# Nanobody design against a Microbacterium carboxylesterase family protein

Target sequence: MEARRQQAAGSSPLGGAPGFQFAVDAGSLPRSPHEVLAGADVPLLIGSNTDEYRLWFPPAALARISEMKLLLGRLALRIPRRAVAAYRSAFPGATTGEIFGQLATDIMLRGPLTTLARARTAPTYVYEFAWRSPVRDLRAAHALELGFVFDRLGDPEAKRLAGAEAPQGLADEMHSAWVSFIKTGDPGWPVFGAERTTRLFDTDSATVPQRRTDALDLLP

Starting nanobody, numbered sequentially rather than by an antibody scheme: QVQLQESGGGLVQPGGSLRLSCTASESISSILWMGWYRQISGKERELVARIIIMFGFLDYSDSVKGRFTITRDNTKNTVYLQMNSLKRGDTAVYYCNARSLRYGREQDIWGQGTQVTVSS

The two are predicted to dock like this:
Amino acid sequence: MEARRQQAAGSSPLGGAPGFQFAVDAGSLPRSPHEVLAGADVPLLIGSNTDEYRLWFPPAALARISEMKLLLGRLALRIPRRAVAAYRSAFPGATTGEIFGQLATDIMLRGPLTTLARARTAPTYVYEFAWRSPVRDLRAAHALELGFVFDRLGDPEAKRLAGAEAPQGLADEMHSAWVSFIKTGDPGWPVFGAERTTRLFDTDSATVPQRRTDALDLLP
Amino acid sequence: QVQLQESGGGLVQPGGSLRLSCTASESISSILWMGWYRQISGKERELVARIIIMFGFLDYSDSVKGRFTITRDNTKNTVYLQMNSLKRGDTAVYYCNARSLRYGREQDIWGQGTQVTVSS
């Protein structure tokens, strides 16, 4: 039985939704999305959620990932042993399936968006959505940020993901940042730059150097 | 929108074999995992087998381990389910299922289903 490797296509500039990345440039000539965005001279707002994988994969599938399966998968993808060790250090107590999930998050989204942000010379703003939903242990899963960005925490879909006690203050903050970016090209925090400055969105948001780069930078 | 086209179902005697196929209308690289569920009459739909595409993980239900094999042909956007040593308890509608990450959003995609009947 042959395991076949596939790499996820494209990163999302607005929390996993590629359609939002062009808020500031509709006229770019098409090539690969990565090449087009790397060369564009307009501002870019892009980011990812800490635990994107938690909505991507059924929990039962993650639970069935053994240490042997993870070993074979990393060899197939040429992921060094020290990279997996760095992910385990970054996520103490994580199960094998959760380590796979964090690898998948970075391989499919956070890695490609980081490569893009490092290649750009135009203003580039990077965020990480880290607020953890208590609903079904979703944590900072994929799509969770949408209710905050659009200030729609009261909508049934947003409640289904974020619950009834999602923090409105974070929604106010995120919505305002997106509106400011759309209007002015500046969301209210510094560009990514050489220090890899990132806006960490949580109940107590902060602007910090990009997290977990010692793990991320070991991926091929 | 990704569409799944199934084939290969039918009637077979116990101990026999069938091969199901499922072709996706777009590249498998947009698909997080692809595989098969089944619905046995009077029961809820249950996993049979899937491939988690990124690492190539093969995930089988306990009831089919050793008898069923899922494989993928990336060049044809197709997964196959080889079903050997079929038992009457394997009689079910078999659904191809995939989850894609399209435009940053996950979508669950289901085929129309194909009947497998194991009967003497």

All structures and binding outcomes here are computed predictions, not measurements.

## CDR1 and CDR3

Binder I31, in CDR1, has no steady contact with the target. Does I31L tend to improve or spoil predicted binding?

It tends to improve it, and L31 joins the parent sequence, the best design so far. Leucine makes no steady contact either, so the contacts do not explain the gain.

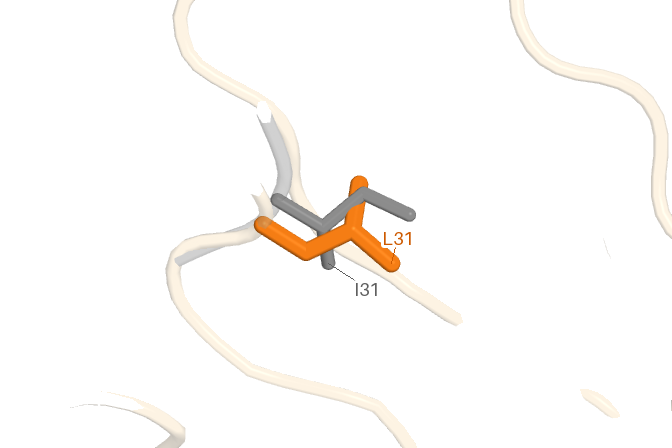
I31L, with the old side chain gray and the new one orange; target residues, blue in close-ups, are too distant to appear. Only one of the repeated predictions is pictured each time, with dashes for its possible hydrogen bonds; the text follows the consensus of the predictions, so the two can differ.

Binder L101, in CDR3, rests against target W56 and H142. What is the predicted effect of L101F on binding?

Positive. F101 is carried forward alongside L31. The nanobody adopts a different pose, with the ring against target L55, A143 and L161. The larger aromatic side chain probably suits this nonpolar patch.

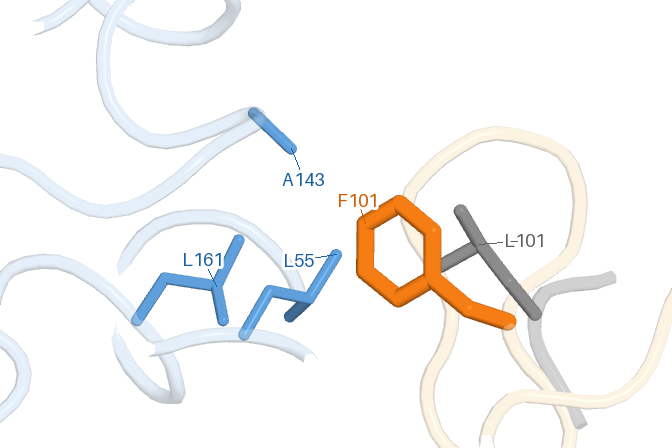
L101F with target L55, A143 and L161, the old binder overlaid on the new pose.

Binder L32, in CDR1, touches target L55 and W56. True or false: L32N would cost some predicted binding.

True, a great deal, and the parent sequence stands. The candidate cannot be placed reliably on the target. A polar amide is probably a poor substitute for leucine against two hydrophobic residues.

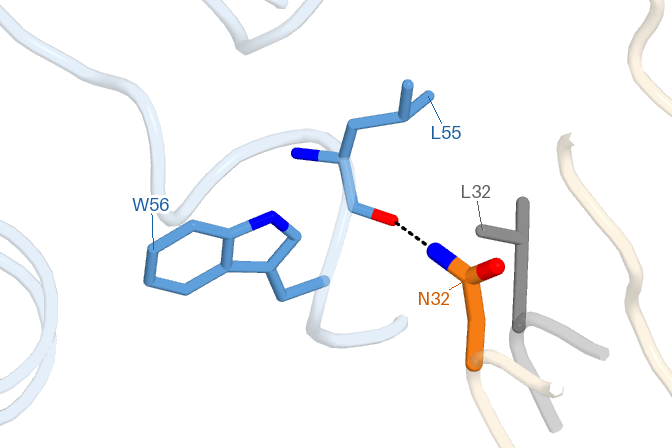
L32N with target L55 and W56.

Binder G104, in CDR3, grazes target E157. Is the G104L candidate expected to bind more strongly than the parent sequence, or more weakly?

Far more weakly. The pose changes, and leucine finds no steady partner. The loop may depend on glycine's small size or backbone freedom.

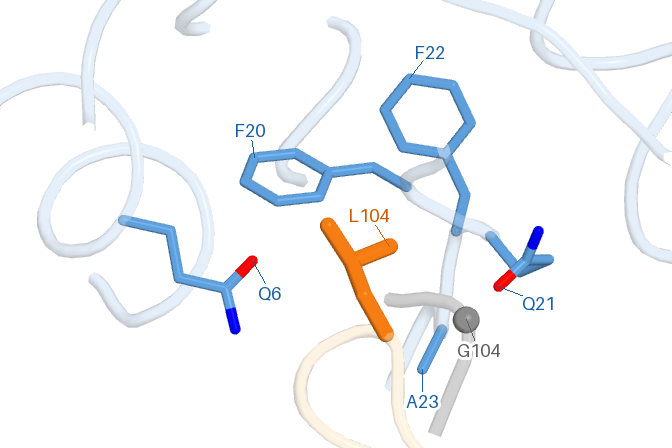
G104L with target Q6, F20, Q21, F22 and A23, the old binder overlaid on the new pose.

Binder R99, in CDR3, lies near another positive charge, target R136. Does predicted binding survive R99H intact?

No, it weakens sharply, and no reliable pose emerges. Easing a repulsion might have helped, so this contact does not explain the loss. Arginine may instead support the loop's shape.

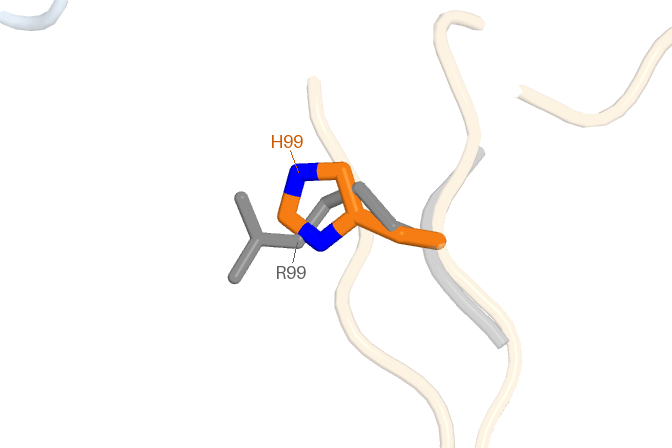
R99H overlaid on the parent's pose, with no target residue near enough to draw.

## CDR2 beside target W56

Binder M54 lies against target W56. Is M54F predicted to improve binding or spoil it?

To spoil it badly. The pose shifts, the ring meets target A104, I107 and M108, and binder D59 gains packing against target R64. However, binder I52 loses target W56, and binder F101 loses target L161. Flexible, unbranched methionine may fit here without displacing other contacts.

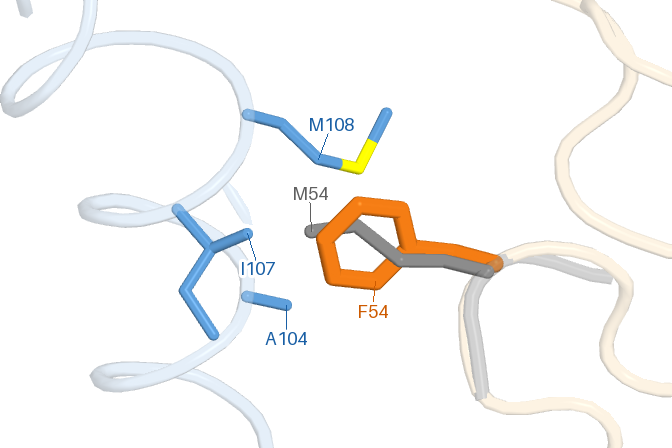
M54F with target A104, I107 and M108, the old binder overlaid on the new pose.

M54W replaces that same methionine, beside target W56, with tryptophan. What is the effect on modelled binding?

Strongly negative. The candidate has no dependable placement from which to read contacts. The rigid indole probably cannot follow methionine's shape.

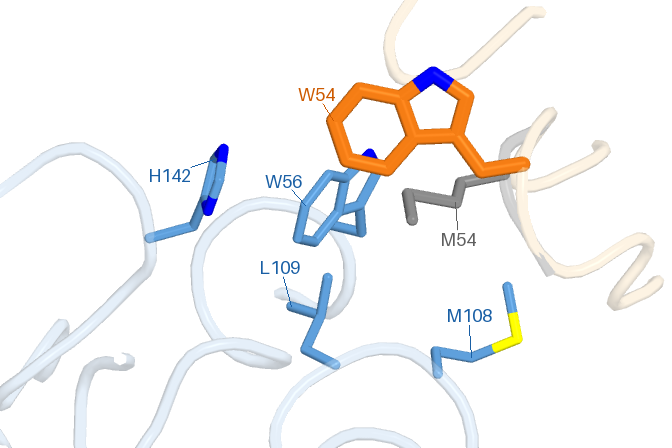
M54W overlaid on the parent's pose, with target W56, M108, L109 and H142.

## CDR3 beside target E157

G104T puts a small polar side chain where the binder's glycine brushes target E157. True or false: the mutation is expected to cost binding.

True, and the predicted loss is large. Threonine touches target A143 and L146 in a different pose. Since leucine also changes the pose, the loop plausibly needs a conformation that side chains here disfavor.

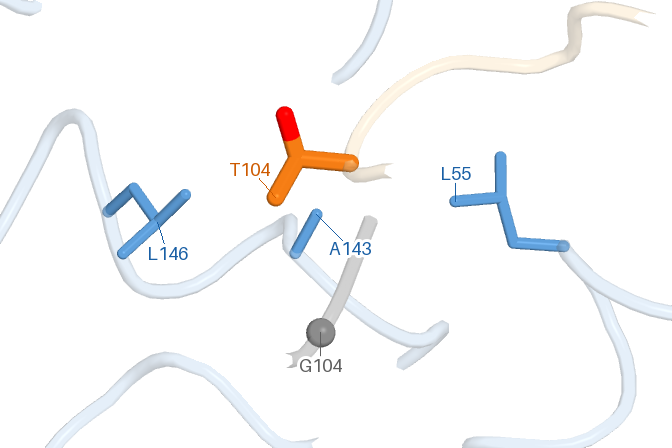
G104T with target L55, A143 and L146, the old binder overlaid on the new pose.

Binder R105 lies along target E157 and forms a salt bridge with it. Which better describes the R105V candidate: a stronger predicted binder than the parent sequence, or a weaker one?

A much weaker one. Valine has no steady contact, and as the pose shifts, binder W33 and I52 lose target W56, while binder F57 loses target F57. The salt bridge may help hold the wider interface in register.

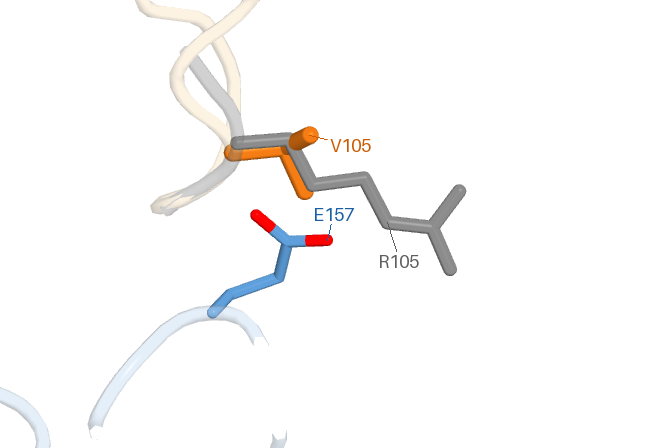
R105V with target E157.

R105Q offers target E157 a neutral, polar partner in place of the binder's arginine. Does binding come through intact in the prediction?

No, it falls steeply. Glutamine only skims target E157 and R160. In the shifted pose, binder M54 gains target M108, but binder L32 loses target L55, and binder W33 and I52 lose target W56. Taken with valine, this suggests that arginine's charge and reach matter.

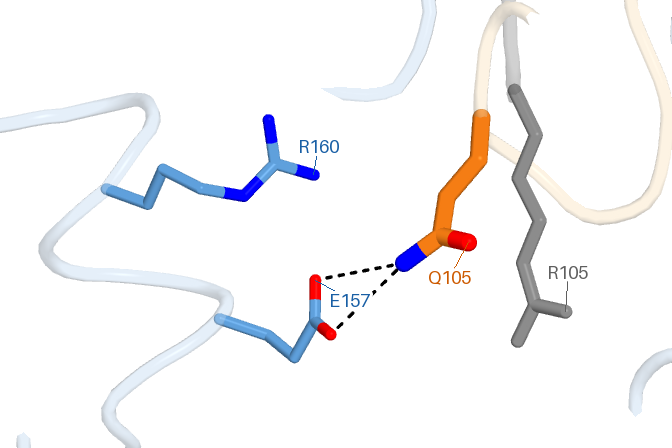
R105Q with target E157 and R160, the old binder overlaid on the new pose.

## CDR2 and CDR1 along the hydrophobic face

Binder I52, in CDR2, nestles against target W56 and F57. Would I52F tend to help or harm computed binding?

It harms it greatly. The ring contacts target F57, P58 and A61 in a shifted pose. Binder M54, F55 and E106 gain target M108, L77 and L55, respectively, while binder L32, W33 and F57 lose target L55, W56 and F57. The extra bulk seems to push the nanobody out of a better arrangement.

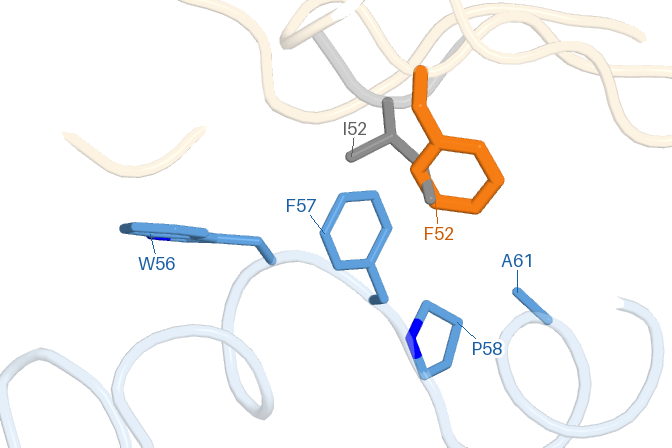
I52F with target W56, F57, P58 and A61.

Binder F55, in CDR2, sits among target W56, F57, A104 and M108. Briefly, what is the predicted effect of F55E on binding?

Very negative. No trustworthy pose is found. Burying a carboxylate among these nonpolar residues would likely cost hydration with no opposite charge to compensate.

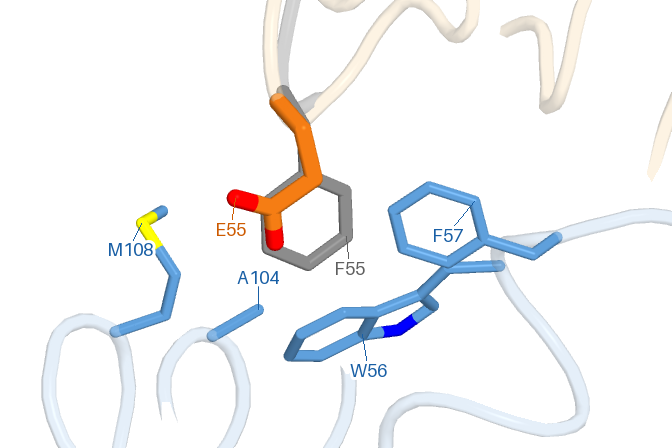
F55E with target W56, F57, A104 and M108.

Binder L58, in CDR2, hydrogen-bonds through its backbone to target K69. True or false: L58Q gives up some modelled binding.

True, it does. The pose shifts, glutamine has no steady contact, and the salt bridge from binder R105 to target E157 disappears. Glutamine has the same backbone atoms, so leucine's side chain may help position them.

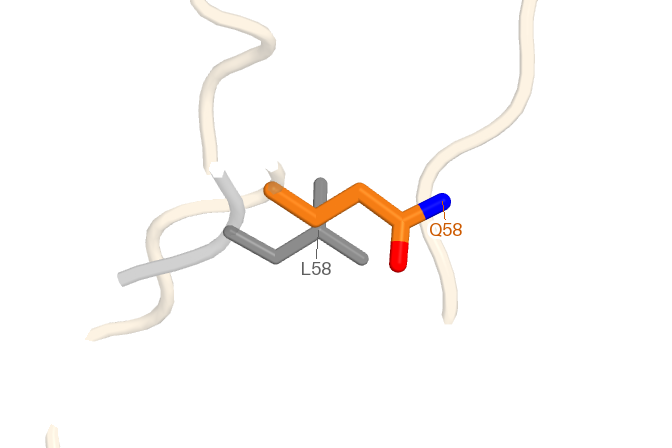
L58Q, with no target residue near enough to draw.

M54L exchanges the binder's CDR2 methionine, which touches target W56, for a hydrophobic residue of similar size. Is the candidate predicted to be a stronger or weaker binder than the parent sequence?

A weaker one, though the loss is smaller than with either aromatic. Leucine meets target L77, F100, A104 and I107 in a different pose. All three replacements suggest that methionine's slender, flexible shape matters beyond its hydrophobicity.

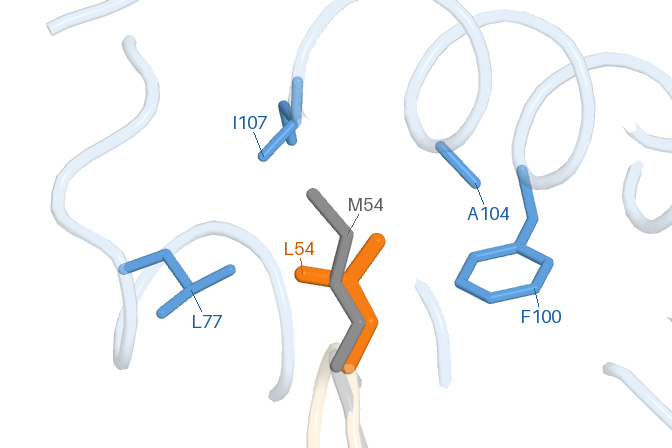
M54L with target L77, F100, A104 and I107, the old binder overlaid on the new pose.

Binder W33, in CDR1, leans on target W56 and P58. Does W33F leave predicted binding intact?

No, it weakens. The pose changes, and phenylalanine keeps only target P58. Tryptophan's broader ring is probably needed to span both residues.

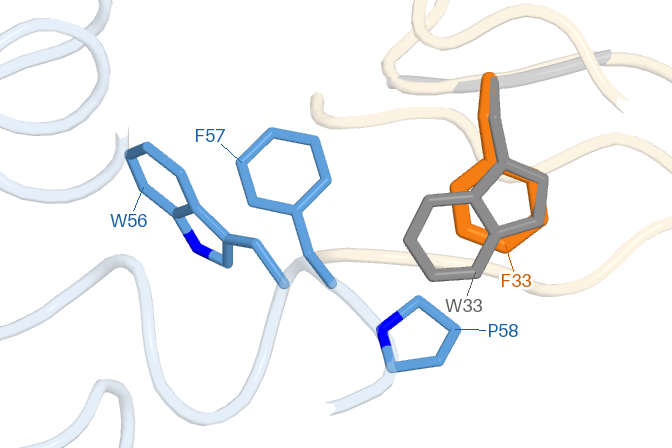
W33F with target W56, F57 and P58, the old binder overlaid on the new pose.

## The whole interface

The best design carries I31L and L101F: QVQLQESGGGLVQPGGSLRLSCTASESISSLLWMGWYRQISGKERELVARIIIMFGFLDYSDSVKGRFTITRDNTKNTVYLQMNSLKRGDTAVYYCNARSFRYGREQDIWGQGTQVTVSS

It is predicted to bind far better than the starting nanobody, with moderate confidence in the modelled interface.

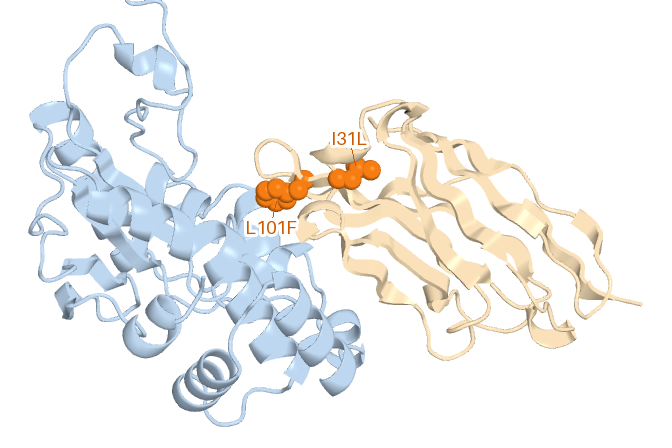
The final complex, with the target pale blue, the binder pale orange, and the I31L and L101F side chains as orange spheres.

The predictions favor a closely fitted hydrophobic surface around target L55, W56 and F57. On the binder, that means aliphatic L32 and I52, broad aromatic W33, flexible M54 and aromatic F55. Phenylalanine is preferred at binder position 101, where it reaches target L55, A143 and L161.

Around this core, the favored model has salt bridges from binder R105, D59 and E106 to target E157, R64 and R136, respectively, though only R105 is tested by mutation. Binder L58 adds a backbone hydrogen bond to target K69. The predictions also prefer binder L31, R99 and G104, for reasons their contacts leave unclear.

They disfavor polar residues at binder positions 32 and 55, bulky rings at 52 and 54, branching at 54, a smaller ring at 33, a side chain at 104 and loss of the charge at 105. New local contacts are a poor guide when they come at the expense of the surrounding interface.